# A nanobody against an ArsC/Spx/MgsR family protein

An arginine in the C-terminal tail of the target, an ArsC/Spx/MgsR family protein from Vitreoscilla, made the starting nanobody's only salt bridge. Beside the tail, helices rich in alanine and leucine offered a largely nonpolar surface. All structures and binding effects described here were computed, not measured.

Target: MKYRYYHNEACSKSRAALALLTAAGVSVECVRYLEQVPTAAEIVGLAQRLAVPVHELVRSNEAEYAEFAHIDVGDDAAWAAAIQAQPRLLQRPILLNDVSAVICRPPELALTWLAQQGHERA

Starting nanobody: EVQLQASGGGLVQAGGSLRLSCAASRSLSDFLILGWYRQAPGKQRELVASIILGDLTNYPDSVKGRFAISRDNAENTVYLQMNSLKPEDTAVYYCNTILSPEDHFWGQGTQVTVSS

The predicted pose of the binder on its target:
């Protein structure tokens, strides 16, 4: 099963969750989303895997949020476009496969989510 | 604050088996990940088995089907059963435990040598 991981090296929780994945022996395709900016369609896909509105992926504490604060929180298309325009708005880290995702805050949620993916049991 | 004591290494013929043990100084249920690594001379240390959240196991392809990680919670001991050993399995083996993202602990290594 192929895993993708939205990563920010400056974020302590992003580094911690990645370290746990490495220690678990799980390989991930790292997306450094500040450099390889996801499209609005990819962002909608993240929200769908998380089963949340797109606004739940938005970091409202970033200075860039103010530019978009007028957007209705239920407007998924507009918020996905906002994140694409200002990728600092994207909540991280996010671990995903083809069908589901988890925001690894706290980092240990990466392990809980992995346990749900049908790996061999000890 | 965690001590790990690995044992069980030795010399074995190709095709043989060994079982490594790692005794921990505290309850295994406290750890997020229990793991075994190995390092051959001139190579990077590599993971060979892990138990995640006391339940989920993971193995690289190089040992899958031949190695099995397990634990005995009553004895606070993690095991690595190594079967169908090959000369390329020759390495120093280390146990490792992860208490938190910040607290990683390593045991002393135990040498495994597989002769052809």
């Amino acid at each position: 099963m192929k895993y993708r991981y939205y990563h920010n090296e400056a974020c302590s929780k992003s580094r911690a969750a990645l370290a746990l994945l490495t220690a678990a022996g799980v390989s991930v395709e790292c997306v450094r989303y500040l450099e390889q900016v996801p499209t609005a369609a990819e962002i909608v896909g993240l929200a769908q895997r998380l089963a949340v509105p797109v606004h739940e992926l938005v970091r409202s504490n970033e200075a860039e949020y103010a530019e978009f604060a007028h957007i209705d929180v239920g407007d998924d298309a507009a918020w996905a476009a906002a994140i694409q325009a200002q990728p600092r708005l994207l909540q991280r880290p996010i671990l995903l496969n083809d069908v589901s995702a988890v925001i690894c805050r706290p980092p240990e949620l990466a392990l809980t989510w992995l346990a749900q993916q049908g790996h061999e049991r000890a | 604050e965690v001590q790990l004591q690995a044992s069980g290494g030795g010399l074995v013929q190709a095709g043989g088996s060994l079982r490594l043990s790692c005794a921990a100084s505290r309850s295994l249920s406290d750890f997020l990940i229990l793991g075994w690594y190995r390092q051959a001379p001139g190579k990077q240390r590599e993971l060979v088995a892990s138990i995640i959240l006391g339940d989920l196991t993971n193995y690289p392809d190089s040992v899958k089907g031949r190695f099995a990680i397990s634990r005995d919670n009553a004895e606070n001991t993690v095991y690595l059963q190594m079967n169908s050993l090959k000369p390329e399995d020759t390495a120093v083996y280390y146990c490792n435990t992860i208490l938190s993202p910040e607290d990683h602990f390593w045991g002393q290594g135990t040498q495994v040598t597989v002769s052809s």

Numbering runs sequentially along each chain rather than by an antibody scheme. Every edit was to the nanobody, and each mutant was compared with the best design so far.

## CDR1 and the flanks of CDR2

The first mutant changed leucine 32 to tyrosine and aspartate 55 to phenylalanine. Leu32 had rested against target Glu108 and Leu111, while Asp55 made the salt bridge to Arg121 and a backbone hydrogen bond to Ala122. The pair came out far behind in the prediction, with no reliable pose. Added bulk or lost charge could have been responsible.

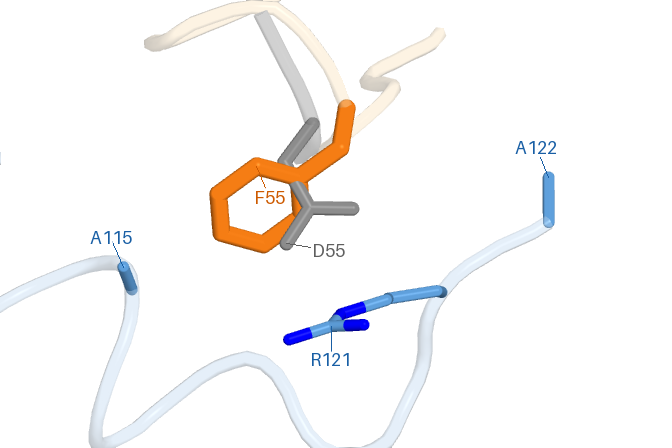
Aspartate 55 to phenylalanine near target Ala115, Arg121 and Ala122, with the old side chain gray, the new one orange and target residues blue. In every panel, a dashed line is a polar contact in that particular model; some don't hold up in repeat predictions, and the text doesn't count them.

Tyrosine 59 to threonine replaced a residue that only grazed target Glu120. The modelled interaction was about as strong, and the edit was not kept. Thr59 made no steady contact, and some packing on target Leu20, Ala23 and Ala24 lapsed elsewhere. The ring probably contributed little.

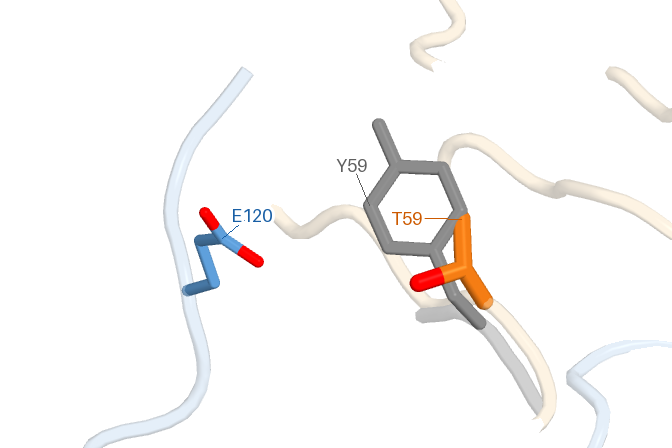
Tyrosine 59 to threonine near target Glu120.

Leucine 32 to phenylalanine altered the contact with target Glu108 and Leu111 on its own. This mutant was far less likely to bind, by the model, and had no dependable pose. Together with the first mutant, it suggested that an aromatic ring fitted poorly here.

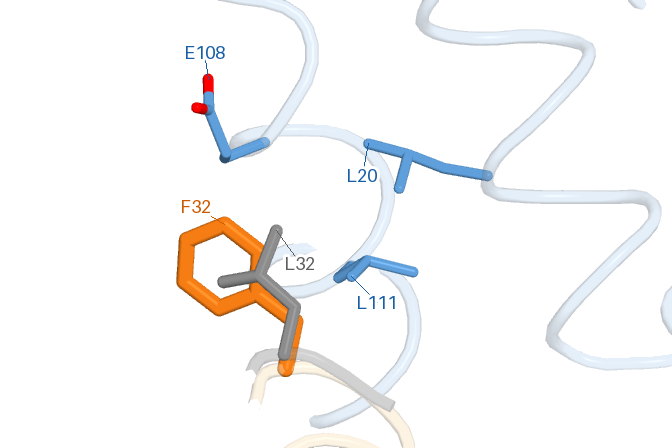
Leucine 32 to phenylalanine near target Leu20, Glu108 and Leu111.

Next came threonine 57 to tryptophan. Thr57 had hydrogen-bonded to the backbone of target Glu120 through both its own backbone and its side chain, and lay against Ala122. The modelled interaction became much weaker. Trp57 leaned on target Arg121 instead, and both bonds disappeared, as did the one from Asp55 to Ala122. The large ring probably disrupted the close pairing with the tail.

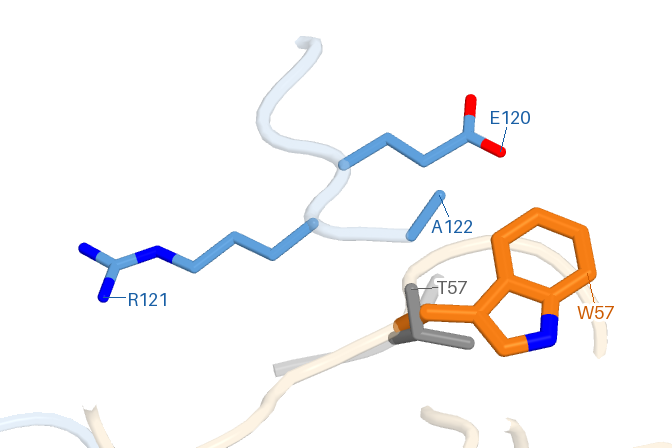
Threonine 57 to tryptophan beside target Glu120, Arg121 and Ala122.

## The CDR2 loop

Leucine 56 to valine shortened a side chain lying against target Ala115 and His119. The mutant came out ahead in the prediction and was carried forward. Val56 kept both contacts, and Asp55 gained packing against target Arg121. The compact side chain may have let the loop settle more comfortably.

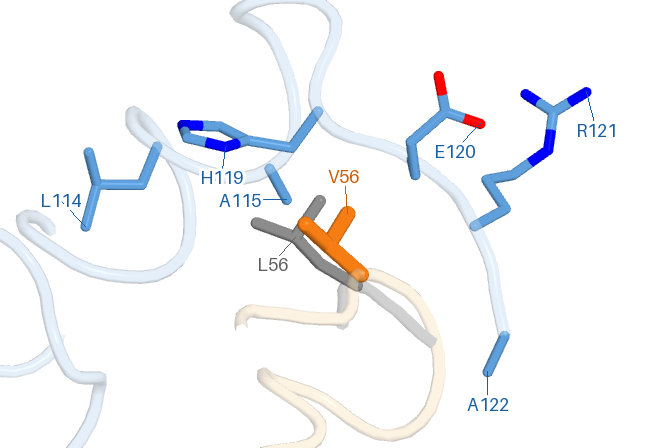
Leucine 56 to valine among target Leu114, Ala115, His119 and Arg121.

Leucine 53 to valine was then combined with glycine 54 to methionine. Leu53 had sat against target Leu111 and Thr112, whereas Gly54 had no steady contact. The modelled interaction grew stronger, and both edits were kept. Val53 only brushed the helix, but Met54 reached target Ala115. Elsewhere, Leu32 left Leu111, Asp55 stopped packing on Arg121, and Asn58 lost its hydrogen bond to Gly25. The new nonpolar contact may have outweighed these losses, although neither edit was tested alone.

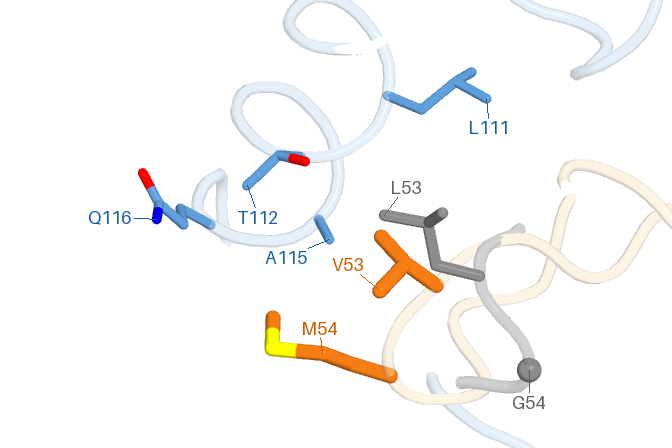
Leucine 53 to valine and glycine 54 to methionine near target Leu111, Thr112 and Ala115.

Serine 50 to aspartate changed a residue that touched target Ala24 and hydrogen-bonded to its backbone. Binding became far less likely, by the model, and no trustworthy pose emerged. Unlike serine's hydroxyl, a charged carboxylate cannot donate a hydrogen bond to a backbone carbonyl, and it may have been costly to bury.

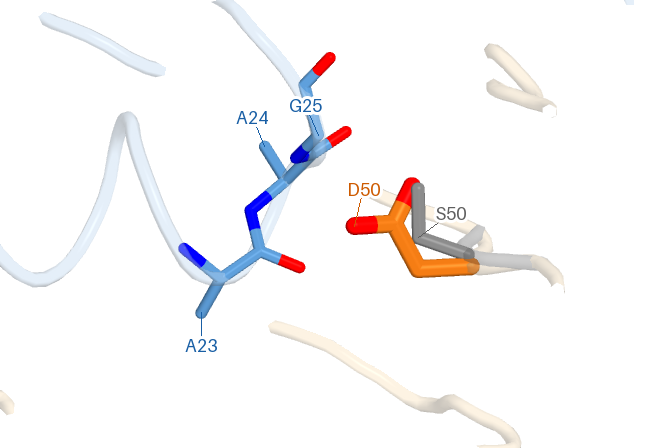
Serine 50 to aspartate, overlaid on the earlier design's pose near target Ala23, Ala24 and Gly25.

Valine 56 to glycine removed the side chain touching target Ala115 and His119. The prediction put this mutant far behind. Gly56 made no steady contact, Met54 left Ala115, and the backbone-to-backbone bonds from Asp55 and Thr57 to the target's tail were lost. Position 56 apparently needed some nonpolar bulk to brace the loop, with valine fitting better than leucine.

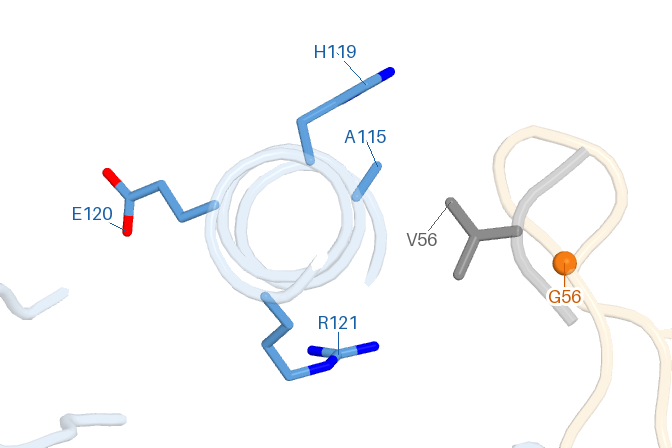
Valine 56 to glycine near target Ala115, His119, Glu120 and Arg121.

Aspartate 55 to leucine altered a residue whose steady contact was by then its backbone bond to target Ala122. The modelled interaction weakened sharply. Leu55 kept that bond and lay against target Ala115, but Met54 lost its contact there, and despite gains elsewhere, packing on Leu20 and Ala24 lapsed. Leucine may have competed with methionine, or removed a useful charge near target Arg121.

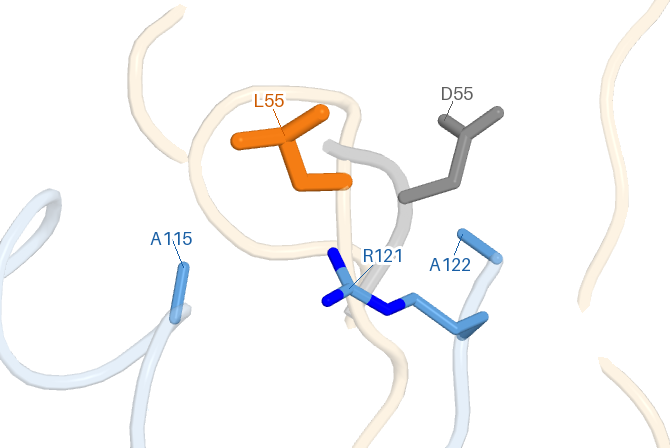
Aspartate 55 to leucine near target Ala115, Arg121 and Ala122.

## The surfaces around target Leu20 and Val26

Another mutant paired leucine 32 to valine with asparagine 58 to lysine. Leu32 now touched target Leu20 and Glu108, while Asn58 skimmed Ala24, Gly25, Val26 and His119. The pair fell far behind in the prediction and gave no credible pose. Shorter reach at position 32 or a charge on a nonpolar patch could each have explained this.

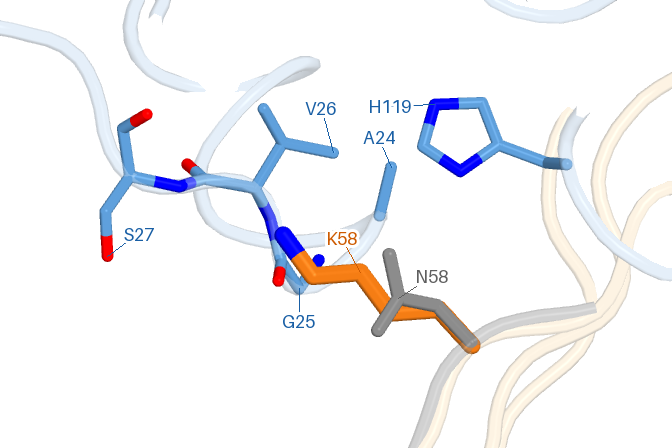
Asparagine 58 to lysine, overlaid on the earlier design's pose near target Ala24, Gly25, Val26 and His119.

Asparagine 58 to phenylalanine changed the same lightly engaged residue by itself. The mutant was more likely to bind, by the model, and became the best design so far. Phe58 nestled against target Val26, Leu114 and His119. Its ring probably covered nonpolar surface that asparagine had left underused.

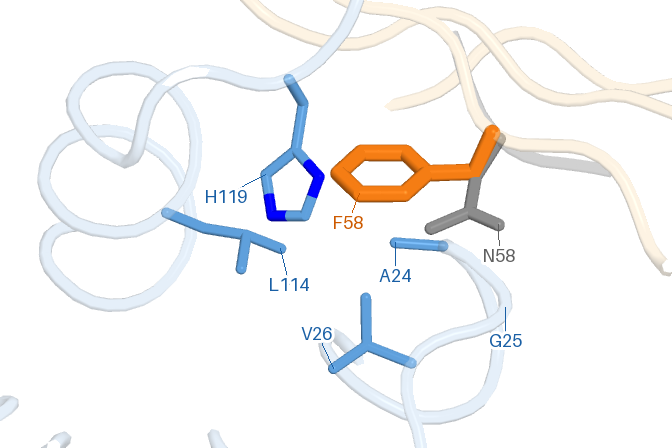
Asparagine 58 to phenylalanine near target Val26, Leu114 and His119.

## The helical face

Isoleucine 33 to histidine replaced a side chain spanning target Leu20, Ala23, Ala24 and Leu111. The modelled interaction got weaker. His33 touched only Ala23, hydrogen-bonding to its backbone, while CDR3 contacts shifted. The new bond apparently did not repay the lost hydrophobic packing.

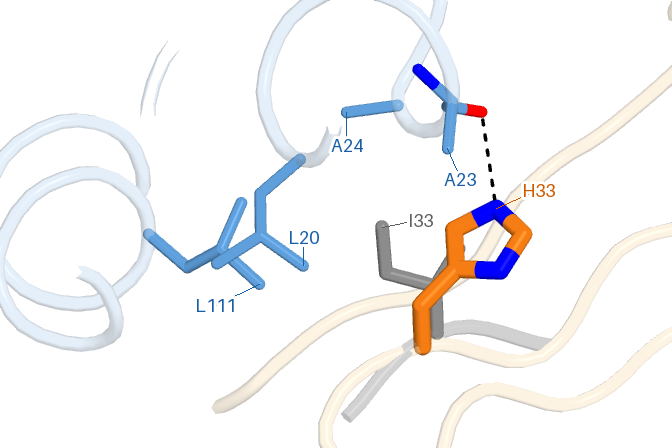
Isoleucine 33 to histidine near target Leu20, Ala23, Ala24 and Leu111.

In CDR3, isoleucine 98 to tryptophan enlarged a residue in slight contact with target Leu20 and Ala23. The prediction came out roughly level, so isoleucine stayed. Trp98 lay across target Ala19, Leu20 and Ala23, and Pro101 gained Glu108. These contacts did not explain the lack of improvement.

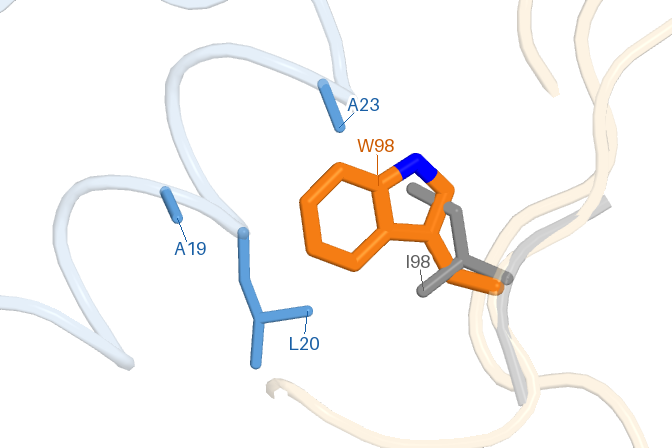
Isoleucine 98 to tryptophan near target Ala19, Leu20 and Ala23.

Isoleucine 33 to proline revisited the contact with target Leu20, Ala23, Ala24 and Leu111. This mutant was much less likely to bind, by the model. Pro33 kept only Leu20 and Ala23, and neighboring Leu32 lost its hold on Leu20 and Glu108. Proline probably lacked the reach to bridge the helices and may have distorted CDR1.

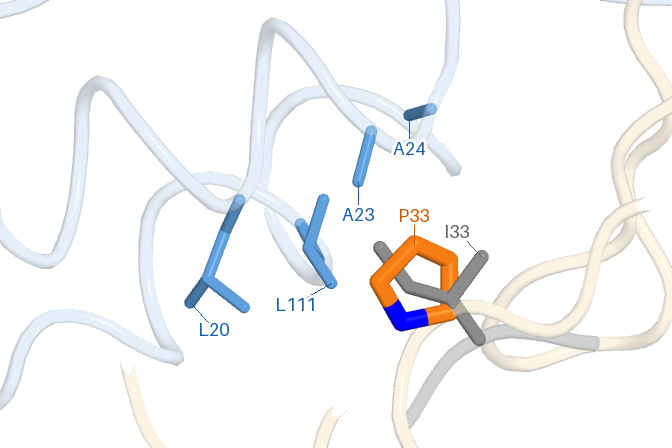
Isoleucine 33 to proline near target Leu20, Ala23, Ala24 and Leu111.

Serine 50 to tyrosine was tested with aspartate 55 to glutamate. The old residues had hydrogen-bonded to the backbones of target Ala24 and Ala122, respectively. The prediction placed the pair far behind, without a convincing pose. Tyrosine may have been too large for serine's niche, but the glutamate could also have contributed.

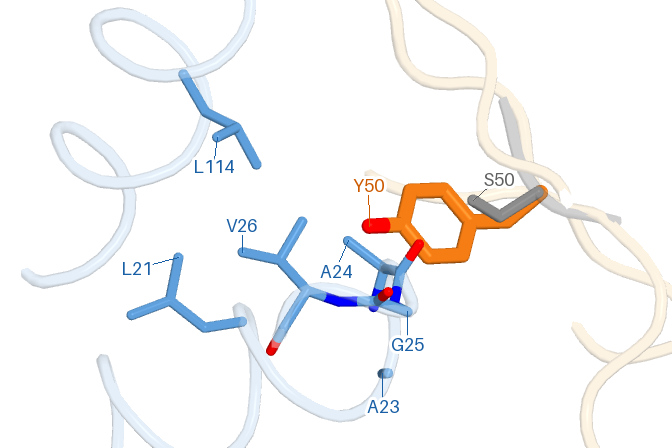
Serine 50 to tyrosine, overlaid on the earlier design's pose near target Ala23, Ala24, Gly25 and Val26.

Valine 53 to isoleucine extended a side chain that brushed target Leu111, Thr112 and Ala115. The modelled interaction was essentially unchanged, and valine was retained. Ile53 packed more fully against all three, suggesting that extra contact there mattered little.

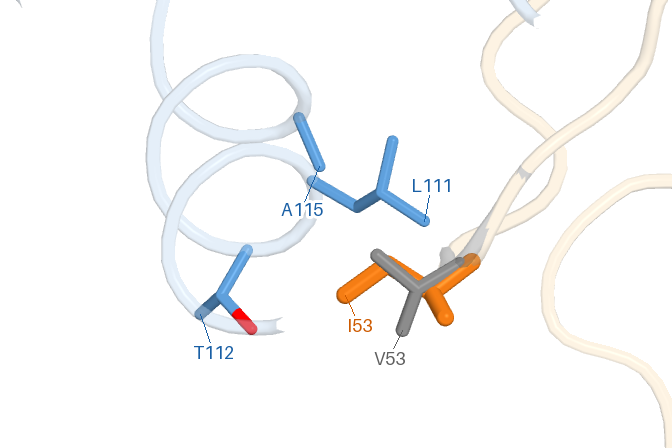
Valine 53 to isoleucine near target Leu111, Thr112 and Ala115.

## The whole interface

The best design overall carried leucine 53 to valine, glycine 54 to methionine, leucine 56 to valine and asparagine 58 to phenylalanine. It came out far ahead of the starting nanobody in the prediction, with a confidently modelled interface.

Final nanobody: EVQLQASGGGLVQAGGSLRLSCAASRSLSDFLILGWYRQAPGKQRELVASIIVMDVTFYPDSVKGRFAISRDNAENTVYLQMNSLKPEDTAVYYCNTILSPEDHFWGQGTQVTVSS

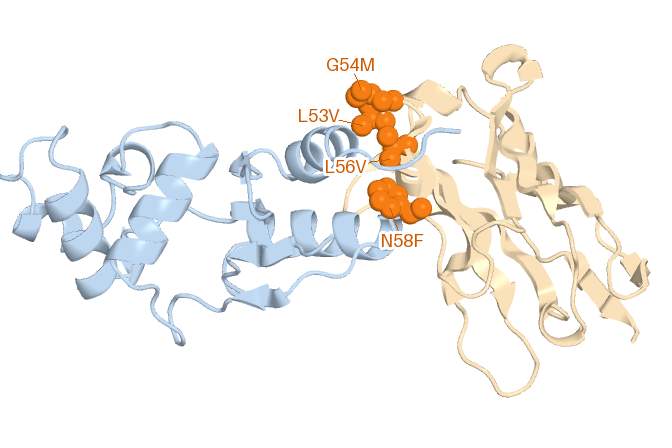
The final complex, with the target pale blue, the nanobody pale orange and side chains that differ from the start as orange spheres.

On the target's helices, the predictions favored aliphatic side chains: leucine at nanobody position 32 against Leu20 and Glu108, and isoleucine at 33 bridging Leu20 and Leu111. Nanobody Ile52 and Pro101 also packed on these helices but were never varied. A small, neutral serine at 50 suited the backbone of target Ala24.

Toward the tail, the predictions favored valine at nanobody position 56 against target Ala115 and His119, phenylalanine at 58 over Val26 and Leu114, and methionine at 54 alongside valine at 53. Nanobody Asp55 and Thr57 held the tail through backbone hydrogen bonds, although the starting salt bridge did not persist.

The predictions argued against an aromatic ring at 32, histidine or proline at 33, aspartate at 50, leucine at 55, glycine at 56 and tryptophan at 57. The single edits tried at 53, 59 and 98 made little predicted difference.